# Designing an antibody Fv against a putative restriction endonuclease domain

The target is a putative restriction endonuclease domain-containing protein from Cyanophyceae.

Target sequence: MPDWTIEILSPGQSYTEVVKNILHCLSHGTQMGWLIDPAEQLVFVYCPNQSTAFYEEMEAKLPVPDFAEAFDLTVKELFAWLKE

Starting Fv, numbered sequentially along each chain: VH: QVQLTESGPGLVAPSQSLSITCTVSGFSLTDYSVHWVRQPPGKGLEWLVVIFTSGFAIYNSALKSRLSISKDNSKSQVFLKMNSLQTDDTAMYYCARYRGKEYWGQGTTLTVSS VL: DIELTQSPATLSVTPGDSVSLSCRASQSVGRYLHWYQQKSHESPRLLIKYASQLVSGIPSRFSGSGSGTDFTLSINSVETEDFGMYFCQQRNRTPYTFGGGTKLEIK

This is the structural model for those sequences.
């Protein structure tokens, strides 16, 4: 069952705890996980059987699951959107 | 105004450990990640590790068992520790800031020789 | 790890020539491919980011193209200051990897 989990790190929240939640989802059929760190203004991307990717540059396009391929978003646009 | 400067021991014997320091100015380690890259003499570049503002790090898996990275935000310093040195660890070691405008240090040479 | 293969290993040219340098990835890196210049005894200098975006301050005779697995750095009318090493780097997946380099040298 493909799905897309998105976690936003809260101030003071442990990175380790959030990553464990994402990895748990991946082990149960989740296709992709985003860990959004607003304080660092970056996104970590987790996929099954792949090394960690991270996107810290404002013009970087964020990878999305195949079912969301029409969704086109940069790091800059994501953080502008979350600011609302 | 942004500057990164590497410093280290220069010459180290095999099987020893070392620490290389990256000192930054013109930006805060609370705002930017720092990467380490090395280059053996006459060869290509090898990415080693990134340390994020939080202190979280991602290591090159080929070297993960021998590397550790830490920093002191108040001193504007990043520390790369490498254990179990071998002669093929001989290289120029660079620290770099990728985000925004990209900056590299001049590099510091590590020679591993008996 | 994603392997990057650069060709040719050495490119000998006369100033004024136009050249193309190739970088091929072992798996798709999308557009997360960057180009560096490195002169002797200097740190690398970023030329192109995200396959085709010219970095501010880099002369317009440099350009990049490609996506997926095949990438090209082009230099239109090589100048004497352009001689040196050129490396590609992928930033799609850790570890970030570099190509073996192309040496651009005077004929």

Every structure and effect reported here comes from a computed prediction of the interface, not from measurement.

## CDR-H2 and the target's hydrophobic patch

What happens with heavy Phe52Leu/Phe56Val/Arg99Tyr?

This mutant is predicted to be strongly damaging, and it cannot be placed reliably on the target. In the starting design, heavy Phe52 lies against target Glu40, Leu42, Phe44 and Phe54, heavy Phe56 covers target Tyr15 and Phe44, and heavy Arg99 hydrogen-bonds to the target Glu40 backbone. Any of the three replacements could be responsible.

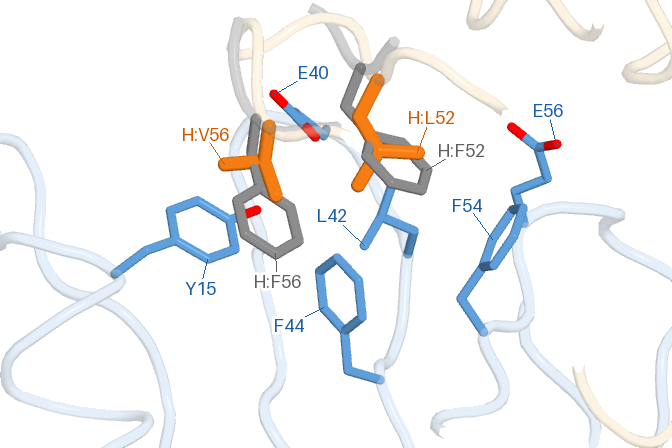
Heavy Phe52Leu/Phe56Val near target Tyr15, Leu42, Phe44 and Phe54, with old side chains gray, new ones orange and target residues blue. Throughout, dashed lines are the polar contacts of just the one model drawn; the discussion ignores those that don't recur across predictions.

What does heavy Phe52Leu do alone?

It too is predicted to be strongly damaging, with no dependable binding pose. Leucine is hydrophobic, but it probably cannot reproduce the broad, flat contact that a ring makes with target Leu42, Phe44 and Phe54.

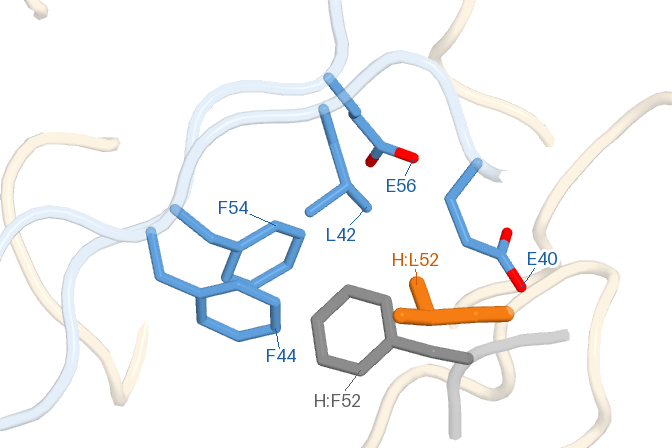
Heavy Phe52Leu beside target Leu42, Phe44 and Phe54.

How about heavy Phe52His with light Tyr50Trp/Arg91Thr?

Severe damage is predicted, and the pose is uncertain. Histidine brings a smaller, polar ring to a hydrophobic site. On the light chain, tryptophan lacks the Tyr50 hydroxyl, and threonine cannot form the Arg91 salt bridge; both original residues engage target Glu57. These effects cannot be separated, and the start remains the best design so far.

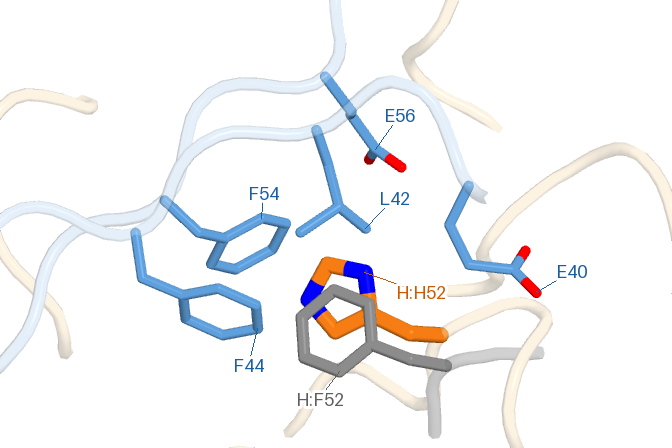
Heavy Phe52His beside target Leu42, Phe44 and Phe54.

## Along target Phe54 to Glu57

What follows from light Tyr32His/His34Arg?

The pair is predicted to be advantageous and gives the new best design so far. Light His32 preserves the contact with target Tyr55 and the hydrogen bond to the target Lys61 backbone. Light Arg34 forms a salt bridge with target Glu57, which histidine only grazed, and light Arg91 gains one with target Glu56. Better charge pairing may outweigh the hydrogen bonds lost by heavy His35, heavy Arg99 and light Tyr50.

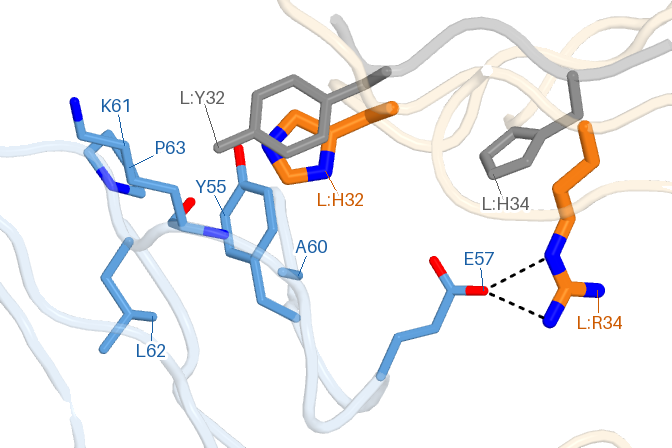
Light Tyr32His/His34Arg near target Tyr55, Glu57 and Lys61.

How does heavy Arg99Lys with light Tyr96Phe fare?

This mutant is predicted to be advantageous, and both replacements are kept. Heavy Lys99 restores the hydrogen bond to the target Glu40 backbone that arginine had lost. Light Phe96 still rests against target Phe54 but, lacking a hydroxyl, no longer bonds to its backbone. That bond appears dispensable, although either replacement could supply the gain.

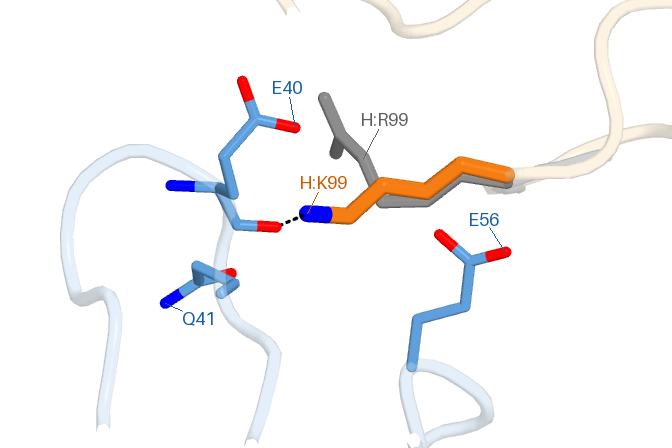
Heavy Arg99Lys near target Glu40, Gln41 and Glu56.

And light Phe96Trp?

Tryptophan is predicted to be advantageous and is carried forward. Both rings contact target Phe54, and the larger one may cover it more fully. The gain comes even though light Lys49 loses its salt bridge with target Glu59.

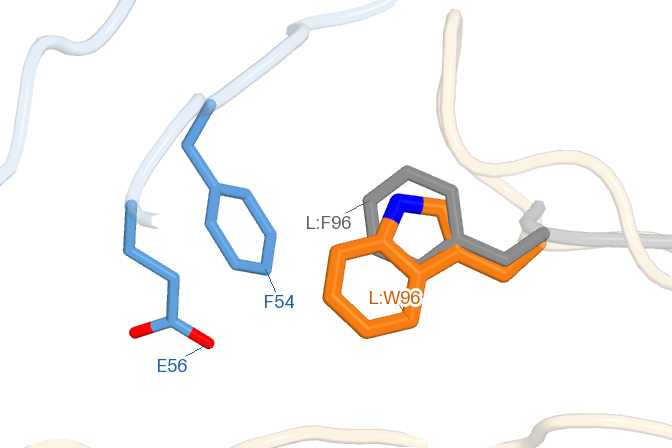
Light Phe96Trp beside target Phe54 and Glu56.

## The loops around the central patch

What is the effect of heavy Ser54Tyr with light Tyr50Trp/Thr94Ser?

The combination is predicted to be very damaging, leaving no trustworthy pose. It adds bulk at heavy Ser54, which touches target Tyr15, and at light Tyr50, which lies on target Glu59 and Ala60. It also takes a methyl group from light Thr94, beside target Phe54. Crowding is possible, but the cause is unresolved.

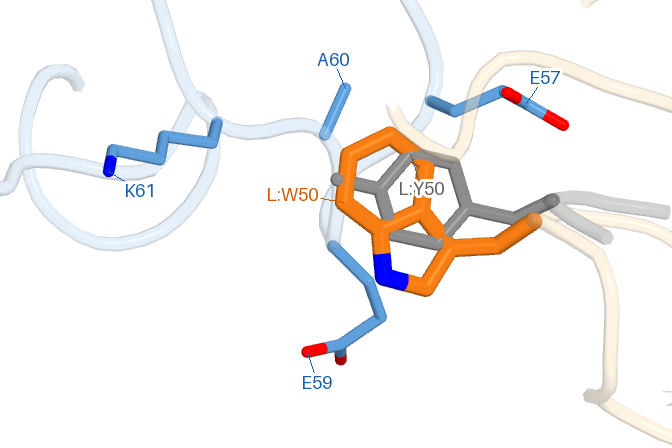
Light Tyr50Trp near target Glu57, Glu59, Ala60 and Lys61.

What about heavy Lys99Arg with light Lys49Ile/Arg93His?

These replacements are predicted to be strongly damaging. In the best design so far, heavy Lys99 bonds to the target Glu40 backbone, light Arg93 bonds to target Gln50 and the Ser51 backbone, and light Lys49 hardly reaches the target. Without a reliable pose for the mutant, contacts cannot show which change matters.

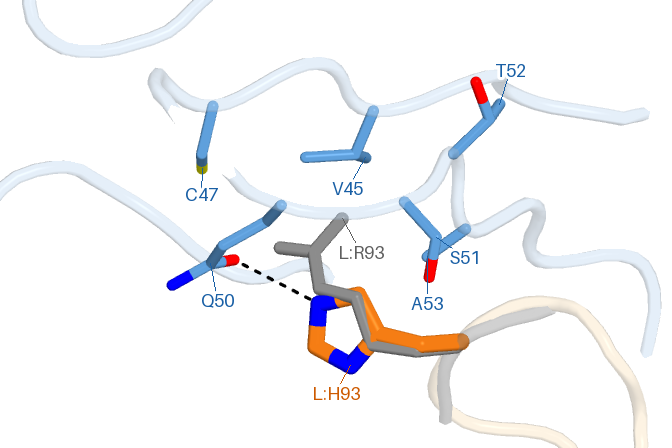
Light Arg93His near target Gln50, Ser51 and Ala53.

How does the interface respond to heavy Phe56Gly?

The replacement is predicted to be damaging. Glycine has no side chain to lay against target Tyr15 and Phe44, and neighbouring heavy Ser54 also leaves target Tyr15. New polar contacts with target Glu40 and Glu59 apparently do not make up for the lost packing.

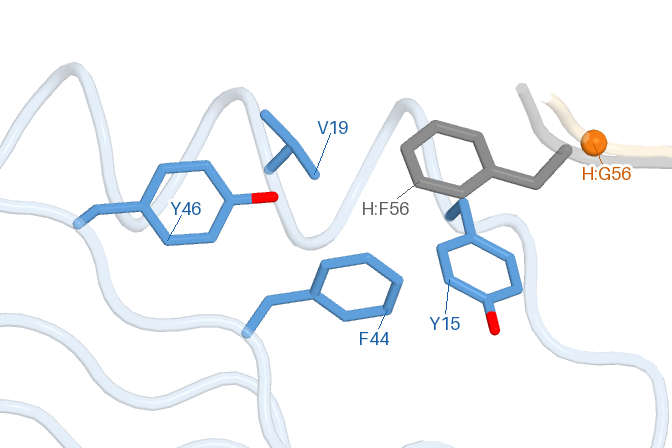
Heavy Phe56Gly beside target Tyr15 and Phe44.

What comes of heavy Ile58Val with light Arg34His/Asn92Ala?

Predicted to be advantageous, this mutant becomes the best design so far. Heavy Val58 withdraws from target Thr52 and Phe54 and only brushes Phe44. Light His34 gives up the salt bridge to target Glu57, and light Ala92 keeps only its backbone bond to target Tyr55. The benefit may be indirect: heavy Ser33 and His35 now hydrogen-bond to target Glu56, and heavy His35 meets target Phe54.

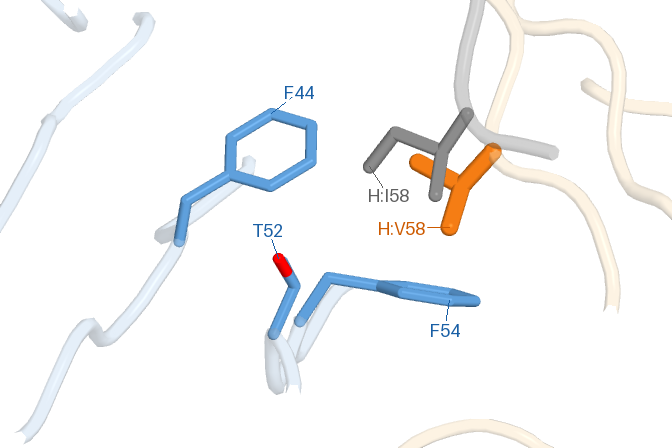
Heavy Ile58Val near target Phe44, Thr52 and Phe54.

## CDR-L3 and the target loop at Gln50

What does light Arg93Leu change?

It is predicted to be tolerated, so the best design so far stands. Leucine loses the hydrogen bonds to target Gln50 and the Ser51 backbone but still leans on Gln50, suggesting that those bonds contribute little.

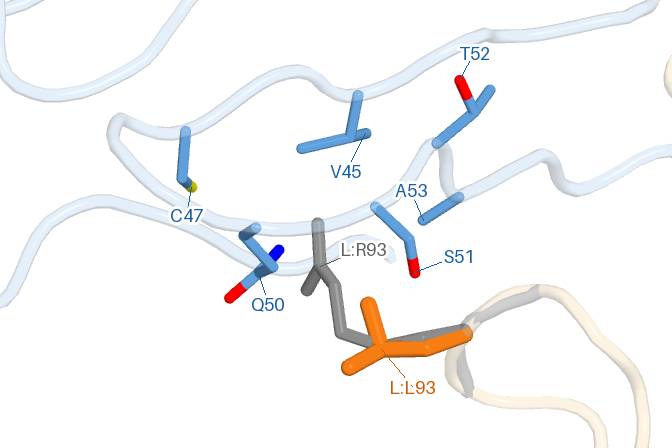
Light Arg93Leu near target Gln50, Ser51 and Ala53.

How does light Tyr50Asp/Thr94Ser compare?

The pair is predicted to be tolerated and is not adopted. Light Asp50 gives up the tyrosine's contacts and puts a negative charge near target Glu59. Light Ser94 retains the hydrogen bonds to target Ser51 and Thr52 but leaves target Phe54, which heavy Val58 now touches. The contacts do not fully explain why this costs so little.

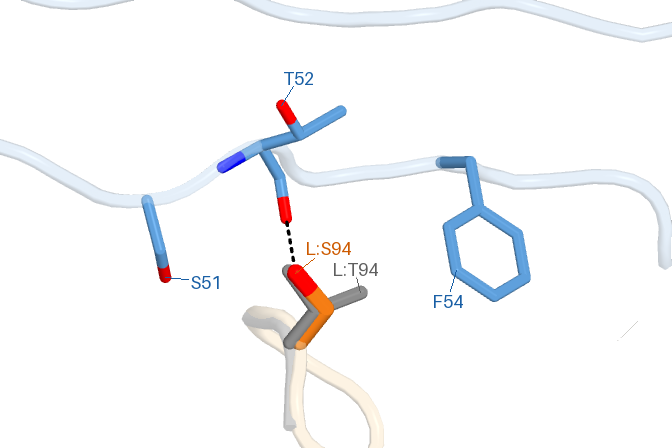
Light Thr94Ser beside target Ser51, Thr52 and Phe54.

And what of light Arg93Ser?

Serine is predicted to be damaging. It loses arginine's hydrogen bonds and its packing against target Gln50, and only skims target Ser51 to Ala53. Since leucine is tolerated without those bonds, side-chain bulk seems to matter more here than charge.

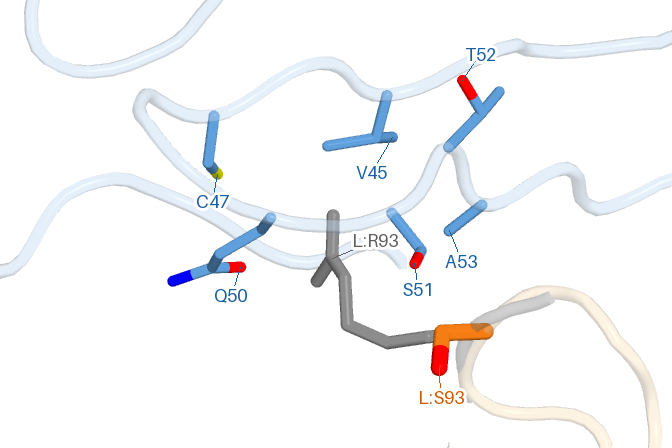
Light Arg93Ser near target Gln50, Ser51 and Ala53.

What happens when heavy Thr53Gly joins light Arg31Asp/Arg93Leu?

The mutant is predicted to be advantageous, and all three replacements are kept. Heavy Gly53 retains only the backbone bond to target Glu40, while heavy Ser54 adds another and meets target Tyr15. Light Asp31 contacts target Lys61, a plausible charge match where arginine had no steady partner. Light Leu93 makes only glancing contact and was neutral alone, so the gain probably involves one or both of the others.

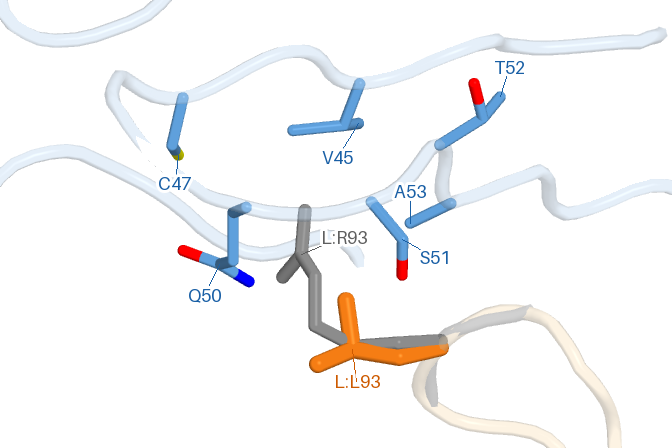
Light Arg93Leu beside target Gln50, Ser51, Thr52 and Ala53.

## CDR-H2 and the light-chain edge

What results from heavy Phe52Tyr/Tyr98Phe?

The pair is predicted to be strongly damaging. Heavy Tyr52 still contacts target Leu42, Phe44 and Phe54, heavy position 98 remains marginal, and heavy Val58 leaves target Thr52. Such small shifts do not explain so large an effect. A hydroxyl may be unwelcome in the hydrophobic patch, but neither replacement is tested alone.

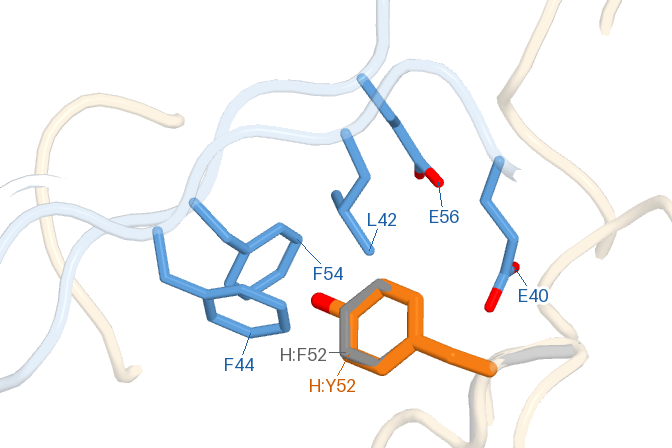
Heavy Phe52Tyr beside target Leu42, Phe44 and Phe54.

How does light Tyr50Lys/Ala92Gly/Leu93Gln fare?

This mutant is predicted to be severely damaging. Light Lys50 stays on target Glu59 and Ala60 and bonds to the Glu59 backbone, but loses target Glu57. Light positions 92 and 93 keep their contacts, while the heavy chain loses contacts with target Tyr15, Thr52 and Glu56. The interface may loosen broadly, with no single replacement clearly responsible.

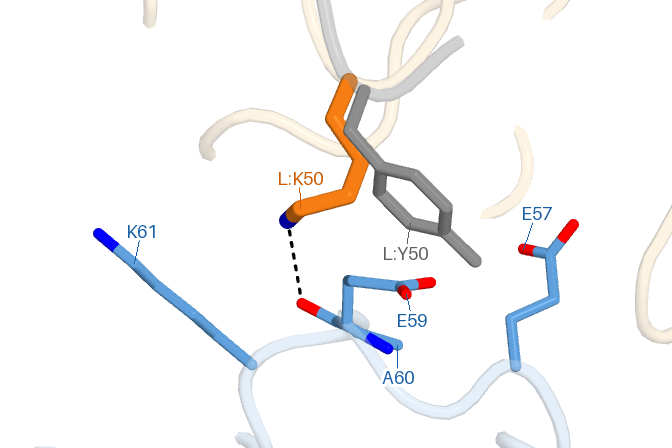
Light Tyr50Lys near target Glu57, Glu59 and Ala60.

What about heavy Phe56Leu with light Ala92Phe?

Together they are predicted to be tolerated, and neither is kept. Heavy Leu56 still covers target Tyr15 and Phe44, as glycine could not, so a ring may be unnecessary there. Light Phe92 keeps the backbone bond to target Tyr55 and reaches target Pro63, which could mask a small cost.

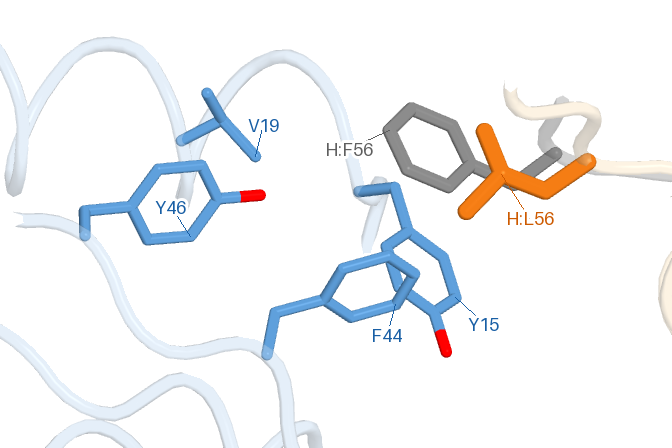
Heavy Phe56Leu beside target Tyr15 and Phe44.

What does light Gln53Ile/Leu93Ile do?

It is predicted to be tolerated, leaving the best design so far unchanged. Light Ile53 settles against target Glu59 and light Ile93 against target Gln50, both previously only brushed. Extra hydrophobic contact with these polar residues seems to add little.

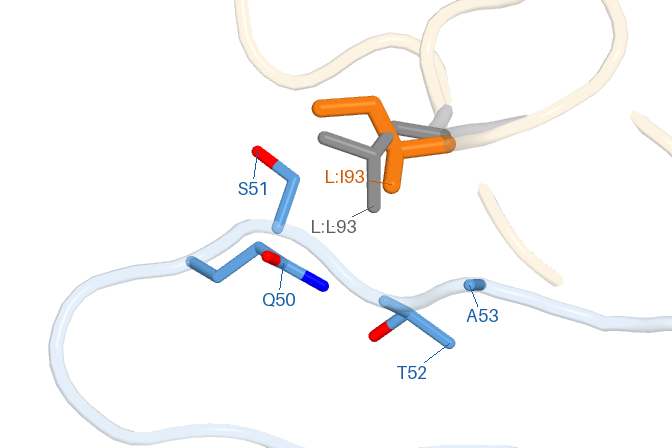
Light Leu93Ile near target Gln50, Ser51 and Ala53.

## The interface as a whole

The best design overall carries heavy Thr53Gly/Ile58Val/Arg99Lys and light Arg31Asp/Tyr32His/Asn92Ala/Arg93Leu/Tyr96Trp. It is predicted to be far better than the start, and its interface is modelled with confidence.

Its sequence: VH: QVQLTESGPGLVAPSQSLSITCTVSGFSLTDYSVHWVRQPPGKGLEWLVVIFGSGFAVYNSALKSRLSISKDNSKSQVFLKMNSLQTDDTAMYYCARYKGKEYWGQGTTLTVSS VL: DIELTQSPATLSVTPGDSVSLSCRASQSVGDHLHWYQQKSHESPRLLIKYASQLVSGIPSRFSGSGSGTDFTLSINSVETEDFGMYFCQQRALTPWTFGGGTKLEIK

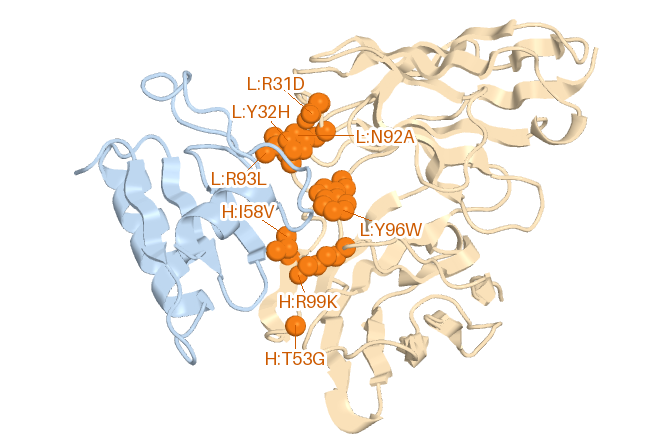
The final complex, with the target pale blue, the binder pale orange and side chains that differ from the start as orange spheres.

The predictions favor hydrophobic cover for target Tyr15, Leu42, Phe44 and Phe54: phenylalanine at heavy 52, tryptophan at light 96, and a sizeable nonpolar side chain at heavy 56. Every mutant that replaces heavy Phe52 fares far worse, although only leucine is tested alone.

Around this patch, they favor polar partners for the target's glutamates. Heavy Gly53, Ser54 and Lys99 hold target Glu40, heavy Ser33 and His35 hold target Glu56, and light Tyr50 and Arg91 hold target Glu57. Light Asp31 and His32 meet target Lys61, while the backbone at light 92 and 94 bonds to target Tyr55, Ser51 and Thr52.

The predictions argue against shrinking heavy 56 to glycine or light 93 to serine. Tryptophan and lysine at light 50 also deserve caution, though they appear only alongside other replacements. Individual polar bonds, such as those from light 34, 93 and 96, seem easier to give up than the hydrophobic packing.